The surface this nanobody covers is made of two helical stretches and the loops beside them, on a SPOR domain-containing protein from Pseudoxanthomonas. It mixes nonpolar side chains with both acidic and basic ones. Every structure and binding outcome described here is computed, and none is measured.

The target sequence is: MRREQKQVFLLHLGSRQSIGPDDLRVIWATACESGDVHVSRRVQQSSVDGTRPCYGLWVRRTFNRVAAEERLRAMLDARGYLFTLTPMPI

The starting nanobody is: QLQLVESGGGLVQAGGSMRLSCAASGSITGYNMGWHRQAPGKQRELVAAIDGPFTMHDDSVKGRFTISRDNTKNTVYLQMNSLKVEDTAVYYCARWSPAIDDDSNYWGQGTQVTVSS

Computed backbone of the complex, before any changes:
């Protein structure tokens, strides 16, 4: 039975920062140690106090969330991004 | 302009091993380096990536393929063991630069890997 993909984080970047969805997918796959990942882009936040890009980070259910977050933060920090990473429930 | 040159591909029997190399004409330090493959009639797919101390291997190759790199030689490797017919594809080396002010990505020309039964 194929596992369902689940959004595990919402990523906001700093103003005037952006990242291509394919580039972010490679980073996210590396953080998850798996190619079975997806990145979705949100655009509805542009009307609220900011123009910050917003991305959903998706993975199939089985993964090490703590380790993936640590790796993701390290890779984004090394590249100079300002970001907020919000975990999704469950 | 950065150039990536793959080598090491060819014909191999199922169950065999092969090592691909990707020589870069400039620094690979600080970049995500990866291998993608494209089989006939299929989309190009990410196979393995290395980014600082972190590595990723796609589930279809995990345990069989190992990505590594030598920053002093600006070279990335893909060790492929227990090869299967379904691993037959053109393998591409890529350097990804998702930095704030650098959106250029580089691809090699590809090396053919053919696995015979």
């Amino acid at each position: 039975m194929r596992r369902e993909q689940k959004q595990v984080f919402l990523l906001h970047l700093g103003s005037r920062q952006s990242i291509g969805p394919d580039d972010l997918r490679v980073i996210w796959a590396t953080a998850c140690e798996s190619g079975d990942v997806h990145v979705s882009r949100r655009v509805q936040q542009s009307s609220v106090d900011g123009t910050r890009p917003c991305y959903g980070l998706w993975v199939r259910r089985t993964f090490n969330r703590v380790a993936a977050e640590e790796r993701l933060r390290a890779m984004l920090d090394a590249r100079g991004y300002l970001f907020t990473l919000t975990p999704m429930p469950i | 302009q950065l150039q990536l040159v793959e080598s090491g591909g060819g014909l191999v029997q199922a169950g065999g091993s092969m090592r691909l190399s990707c020589a870069a004409s400039g620094s690979i330090t600080g970049y995500n380096m990866g291998w993608h493959r494209q089989a006939p009639g299929k989309q190009r797919e990410l196979v393995a990536a290395i980014d600082g101390p972190f590595t990723m291997h796609d589930d279809s190759v995990k345990g069989r393929f190992t990505i590594s790199r030598d920053n002093t030689k600006n070279t990335v490797y893909l060790q492929m063991n227990s090869l299967k017919v379904e691993d037959t594809a053109v393998y591409y080396c890529a350097r990804w630069s998702p930095a704030i002010d650098d959106d250029s990505n580089y691809w090699g020309q590809g090396t053919q890997v053919t696995v015979s039964s």

Numbering runs sequentially along each chain, not by an antibody scheme. At the start, the binder's CDR2 reaches from target Ala29 to Ser34 on one side over to Arg71, Ala74, Met75 and Arg79 on the other. CDR1 meets target Thr30, while CDR3 lies over target Asp23 and Val26 and extends to Gln17, Gly80 and Tyr81.

We begin with the D51N, F54L mutant, and the predicted result is a large loss of binding relative to the start. Binder Asp51 normally rests on target Met75 and forms a salt bridge with Arg79, while binder Phe54 lies against target Arg71, Ala74 and Met75. The mutant cannot be placed reliably on the target. Losing either the charge or the aromatic ring could be responsible, and the pair does not separate them.

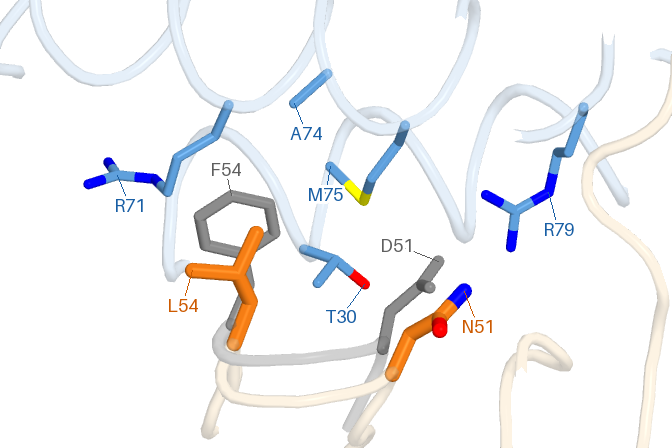
D51N and F54L are laid onto the earlier pose, with old side chains gray, new ones orange, and target Thr30, Arg71, Ala74, Met75 and Arg79 blue. Dashes in these pictures mark polar contacts in a single prediction; the text follows the consensus of the predictions, so the two can differ.

Next is A99G, whose predicted binding is stronger than that of the start. This CDR3 residue only grazes target Arg79 and Tyr81 as either alanine or glycine, so its contacts do not explain the gain. Glycine may allow a backbone conformation that suits the loop better. The edit is carried forward.

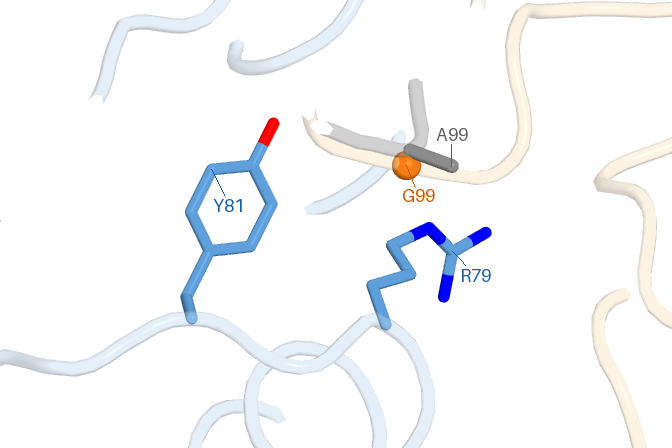
A99G is shown beside target Arg79 and Tyr81.

Under D58Q, modelled binding is far worse than for the best design so far. Binder Asp58 scarcely reaches target Gly35, yet with glutamine there is no dependable pose. So small a contact hardly accounts for that, and the cause may lie within the nanobody.

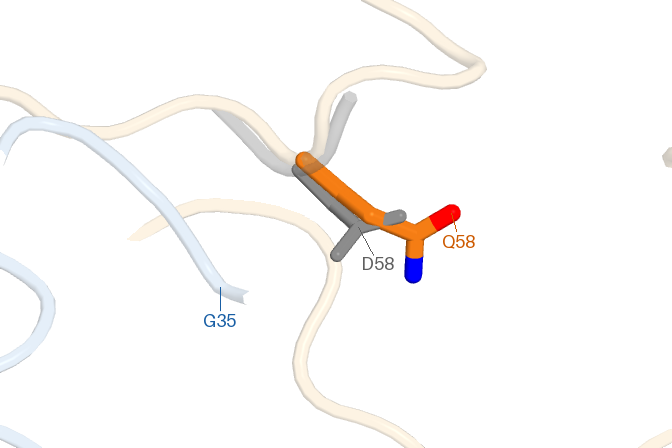
D58Q is shown near target Gly35.

For M56S, the prediction is a large loss of binding. Binder Met56 lies across target Ala29, Thr30, Glu33 and Ser34, where a helix runs into a loop. Serine is probably too short and polar to cover that patch, and the mutant finds no convincing placement.

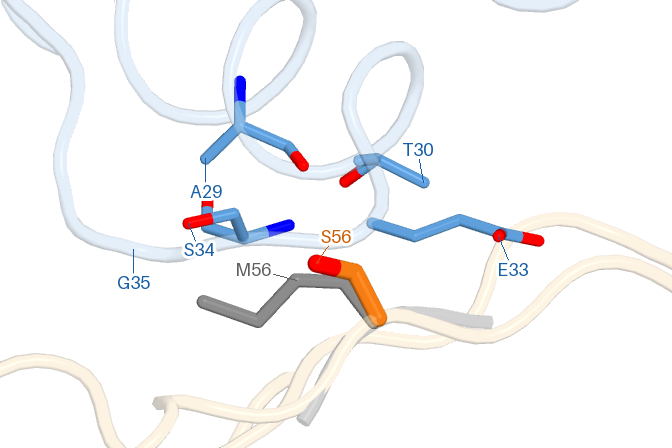
M56S is laid onto the earlier pose beside target Ala29, Thr30, Glu33, Ser34 and Gly35.

M56F puts an aromatic ring at the same position, and its computed binding is much weaker than that of the best design so far. Again no reliable pose emerges. Taken with serine, this suggests that nonpolar bulk is not enough, and that the patch suits the slender, flexible chain of methionine.

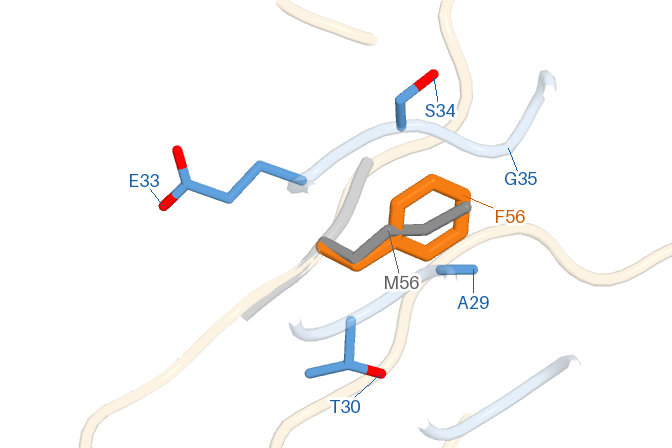
M56F is shown with target Ala29, Thr30, Glu33, Ser34 and Gly35.

With D51F and S97L together, predicted binding is far worse, and the model cannot settle on a complex. Phenylalanine cannot replace the salt bridge from binder Asp51 to target Arg79, and leucine adds bulk where binder Ser97 only brushes target Asp23 and Arg79. Either could contribute.

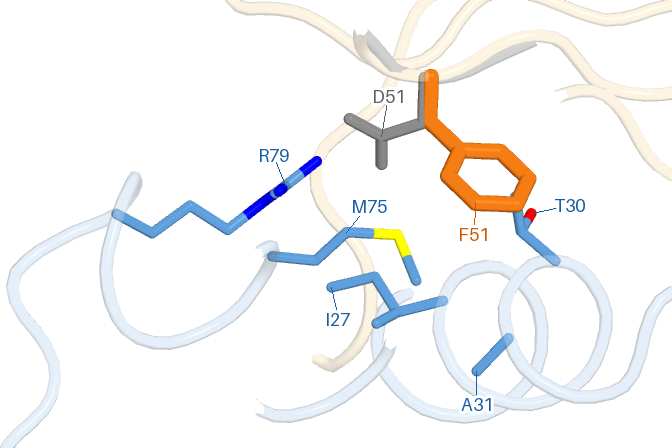
D51F is laid onto the earlier pose among target Ile27, Thr30, Ala31, Met75 and Arg79.

For P98T, the computed result is a loss of binding. In the starting design, binder Pro98 rests on target Ile19, Asp23, Ile27 and Arg79, but in the best design so far, with Gly99 next to it, it only skims Arg79. Threonine packs against that arginine and makes a backbone hydrogen bond to target Tyr81. These added contacts do not explain the loss, which may involve the shape of the loop.

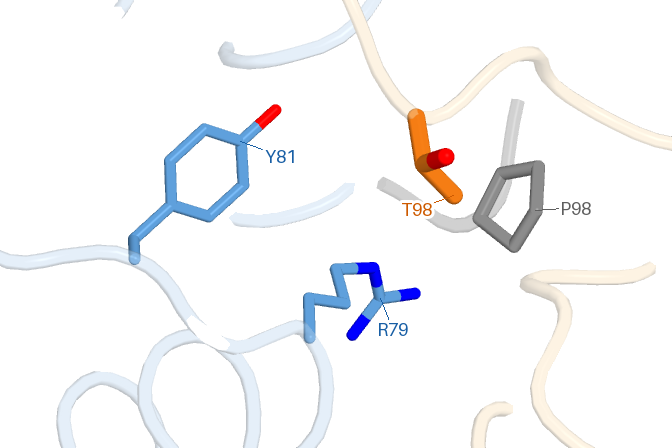
P98T is shown beside target Arg79 and Tyr81.

We turn to N32L in CDR1, whose predicted binding is stronger than that of the best design so far. Binder Asn32 touches target Val26 and hydrogen-bonds to Thr30. Leucine gives up that bond and lies against both Val26 and Ile27, while binder Trp96 loses its contact with target Asp22. A nonpolar partner for these two aliphatic residues is apparently worth more than the hydrogen bond. N32L is kept alongside A99G.

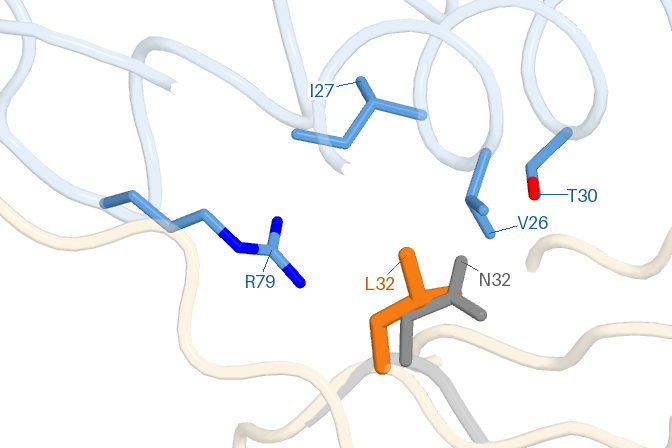
N32L is shown with target Val26, Ile27, Thr30 and Arg79.

Under D51G, predicted binding is far worse, with no trustworthy pose. This time binder Asp51 is changed alone, which removes the side chain that meets target Met75 and pairs with Arg79. Glycine may also loosen CDR2, but all three replacements tried here lack the negative charge, which points to the salt bridge as an anchor.

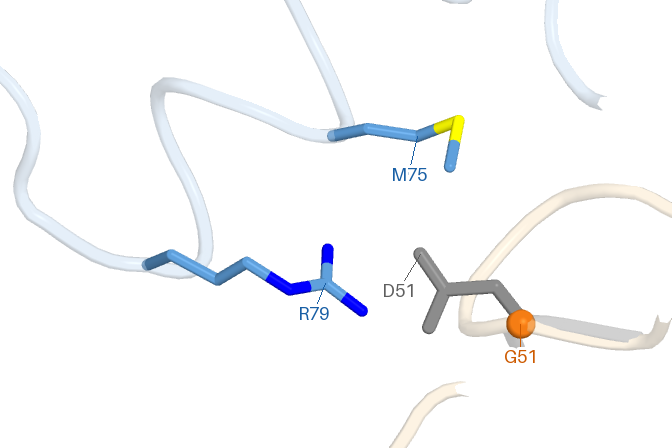
D51G is laid onto the earlier pose beside target Met75 and Arg79.

For N105S, modelled binding comes out level with the best design so far. Binder Asn105 hydrogen-bonds to target Asp23, whereas the shorter serine hardly reaches it. That bond seems to add little, perhaps because water can take its place. Asparagine stays.

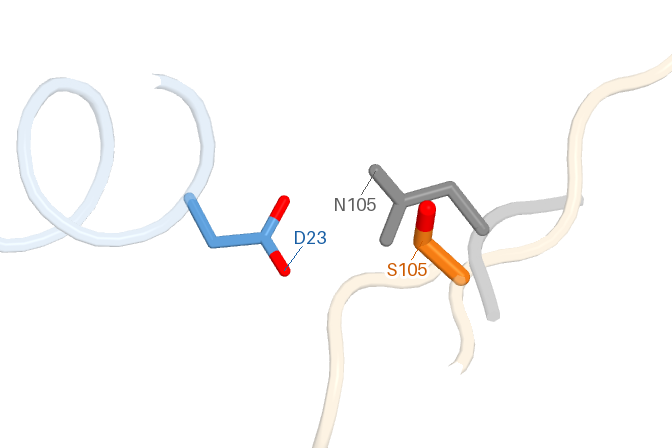
N105S is shown beside target Asp23.

The D103S mutant is next, and its expected binding is on par with that of the best design so far. Neither aspartate nor serine makes a lasting contact with the target from this CDR3 position, which fits the lack of effect. The edit is not kept.

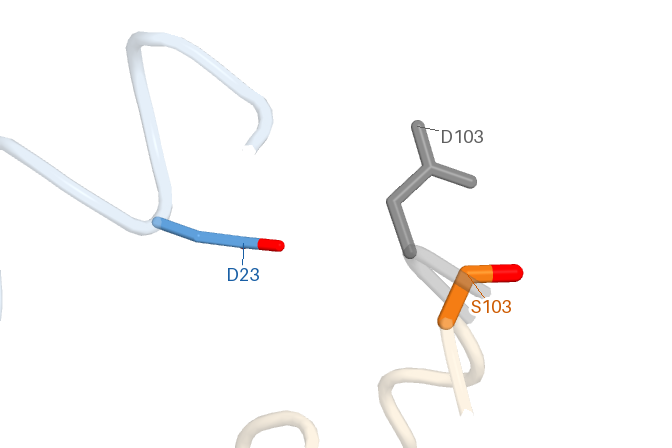
D103S is shown with target Asp23.

Under D58L and P98S, predicted binding is essentially unaffected. Binder Leu58 packs against target Gly35, which the aspartate only grazes, and binder Ser98 skims target Arg79 as proline does. Binder Trp96 also regains target Asp22. The edits may each be neutral or may offset one another, but aspartate at 58 is evidently not essential in this setting. Neither is carried forward.

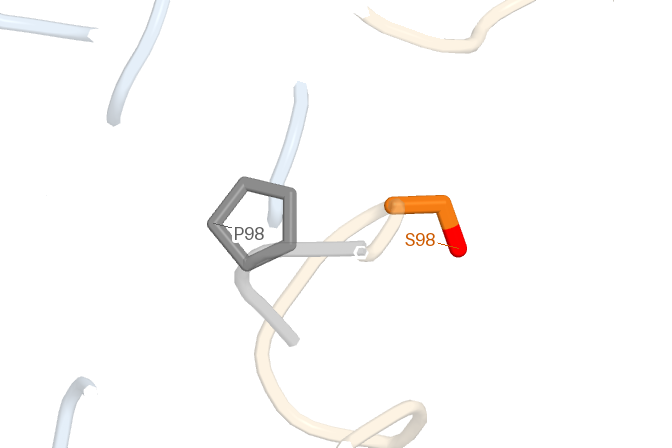
P98S is shown with the old binder laid onto the new pose and no target residue near enough to draw.

For D58M, the computed result is a large loss of binding. Methionine also packs against target Gly35, and binder Trp96 gains a hydrogen bond to target Asp23. In the framework, however, binder Lys62 loses its hydrogen bond to the backbone of target Glu33, and binder Asp59 no longer sits near the like charge of target Asp36. Relieving that repulsion should help, so the loss may reflect a shift of this whole edge. The contacts at 58 itself do not explain why methionine and glutamine fare so differently from the leucine-containing pair.

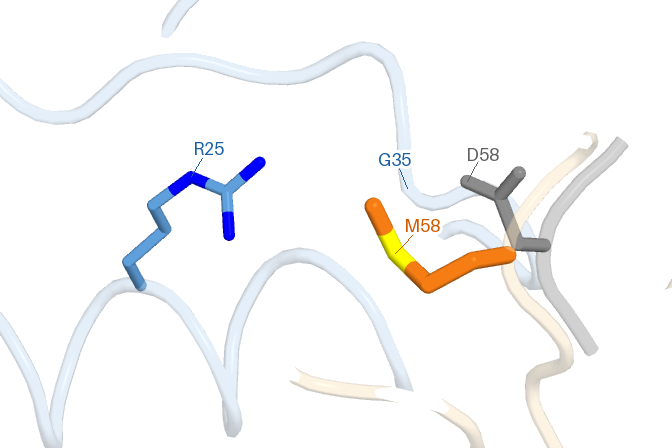
D58M is shown near target Arg25 and Gly35.

Now comes the I100P, D101Q mutant, whose predicted binding is stronger than that of the best design so far. Binder Ile100 lies against target Gln17 and Tyr81, and proline keeps both and adds Gly80. Binder residue 101 has no persistent contact before or after. Proline may fit these target loops more closely and stiffen CDR3, although removing the neighboring charge could also matter. Both edits go forward.

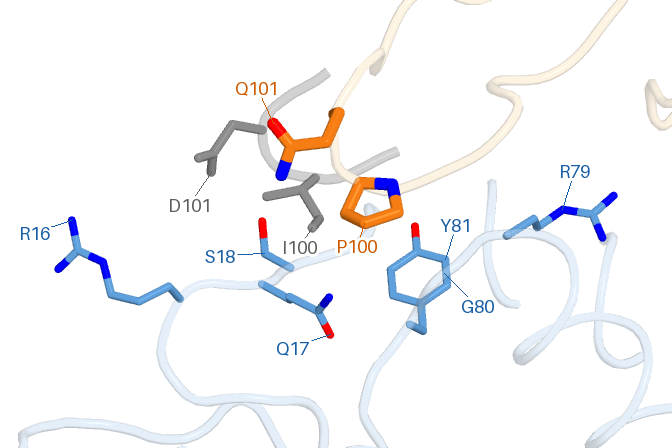
I100P and D101Q are shown with target Arg16, Gln17, Ser18, Arg79, Gly80 and Tyr81.

With A49L and P100E, modelled binding is about the same. Glutamate loses the contacts of binder Pro100, while binder Leu49 packs against target Val26, which alanine only brushes. Elsewhere, binder Pro98 picks up target Ile19 and Asp23, and binder Met56 trades target Thr30 for Gly35. Binder Leu46 leaves target Val26, and binder Asp59 loses a hydrogen bond to target Ser34. The gains and losses plausibly cancel, and the pair is not adopted.

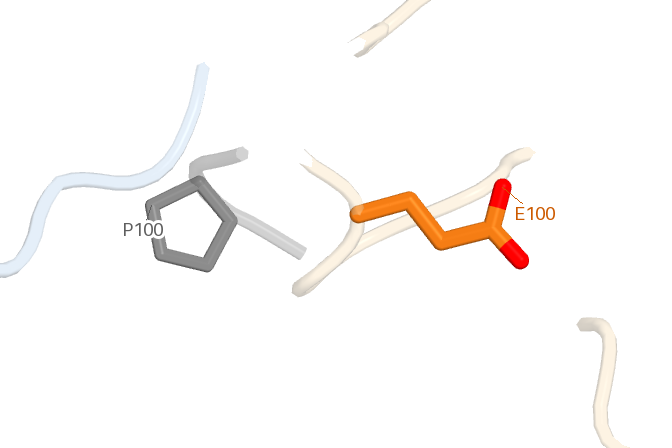
P100E is shown with the old binder laid onto the new pose and no target residue within drawing range.

For P100G, the prediction is a loss of binding relative to the best design so far. Glycine holds none of proline's contacts with target Gln17, Gly80 and Tyr81. With no second edit to compensate, this suggests that the ring contributes through packing, rigidity or both.

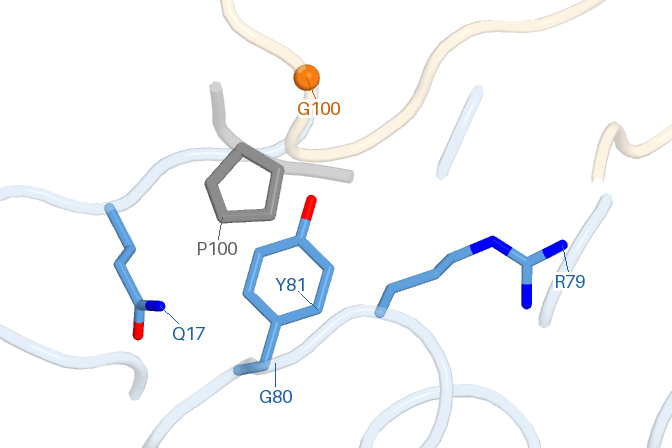
P100G is shown with target Gln17, Arg79, Gly80 and Tyr81.

In the S97G, P100V mutant, computed binding is weaker than that of the best design so far. Binder Val100 keeps target Gly80 and Tyr81 and adds a backbone-to-backbone hydrogen bond with Arg79, but lets go of Gln17. Binder Gly97 loses serine's light touch on target Asp23 and Arg79. Meanwhile binder Pro98 gains target Asp23, and binder Asp59 loses its bond to target Ser34. Both edits could make CDR3 more flexible, so neither can be singled out.

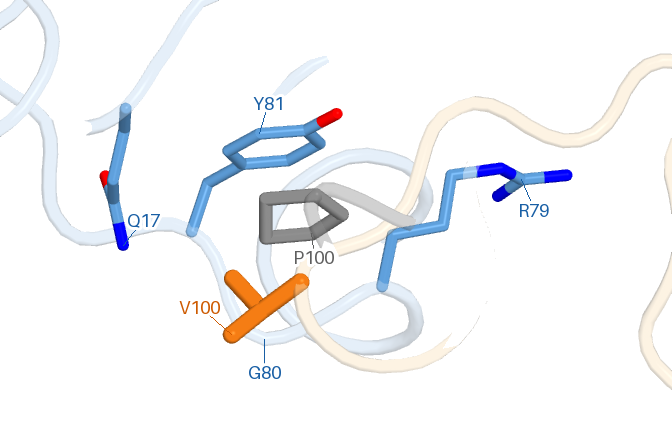
P100V is shown with target Gln17, Arg79, Gly80 and Tyr81.

Under F54Y, predicted binding is essentially unchanged. Tyrosine lies against target Arg71, Ala74 and Met75 just as binder Phe54 does, so the ring seems to do the work and the hydroxyl is merely tolerated. Phenylalanine stays.

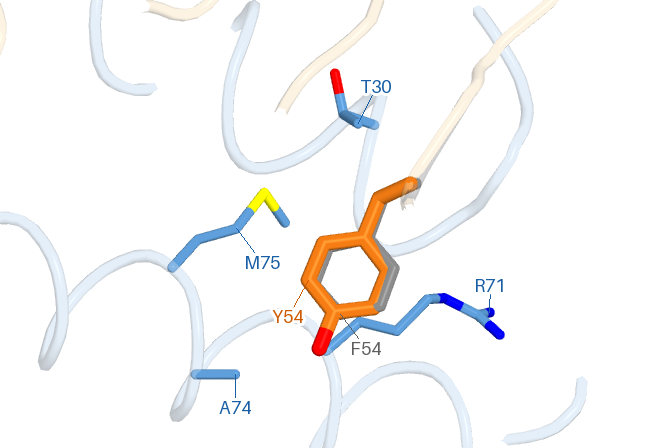
F54Y is shown with target Thr30, Arg71, Ala74 and Met75.

For L32Y, the modelled result is a large loss of binding. Binder Leu32 covers target Val26 and Ile27. Tyrosine keeps Ile27 but leaves Val26, reaching over to target Met75 and Arg79 and hydrogen-bonding to the Met75 backbone. It may cost binding by giving up Val26, or by crowding the residues that binder Asp51 engages.

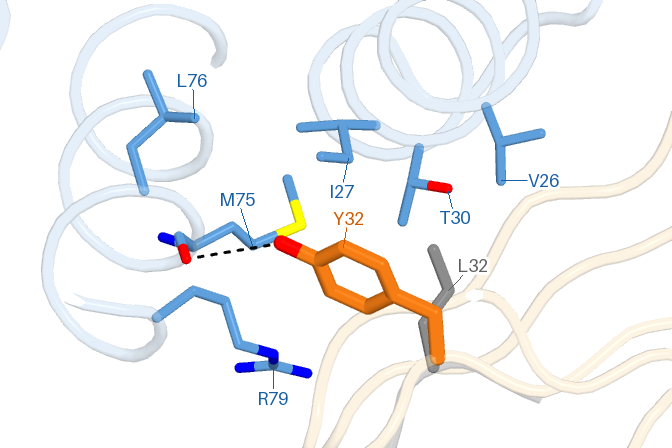
L32Y is shown among target Val26, Ile27, Thr30, Met75, Leu76 and Arg79.

The best design overall carries N32L, A99G, I100P and D101Q. It is predicted to bind far better than the start, and its interface is modelled with confidence.

Its sequence is: QLQLVESGGGLVQAGGSMRLSCAASGSITGYLMGWHRQAPGKQRELVAAIDGPFTMHDDSVKGRFTISRDNTKNTVYLQMNSLKVEDTAVYYCARWSPGPQDDSNYWGQGTQVTVSS

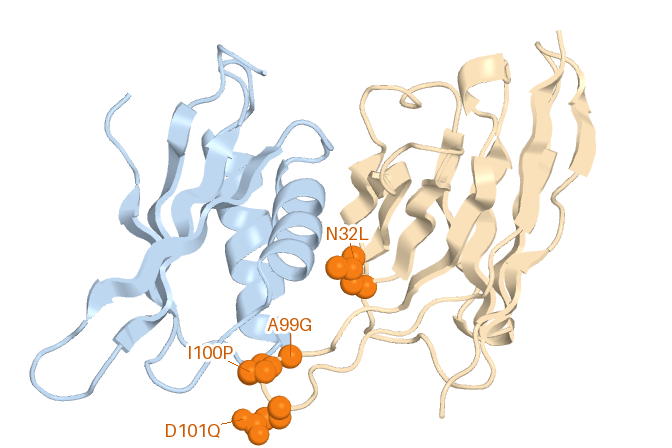
The whole final complex is shown with the target pale blue, the binder pale orange, and side chains that differ from the start as orange spheres.

Against this target, the predictions favor a binder with aspartate at 51 to pair with target Arg79, an aromatic ring at 54 over target Arg71, Ala74 and Met75, and methionine at 56 across target Ala29, Thr30, Glu33 and Ser34. They favor a medium-sized aliphatic side chain at 32, here leucine, for target Val26 and Ile27. In CDR3 they prefer glycine at 99 and proline at 100, introduced together with Gln101, with the proline against target Gln17, Gly80 and Tyr81. Binder Trp96, Leu46, Asp59 and Lys62 also meet the target, though no mutant tests them, and positions 103 and 105 tolerate serine.

The predictions argue against removing the binder's charge at 51, putting a small polar or aromatic residue at 56, or using tyrosine at 32, glutamine or methionine at 58, threonine at 98 or glycine at 100. They also give little reason to chase hydrogen bonds for their own sake, since several mutants gain one and still fare worse.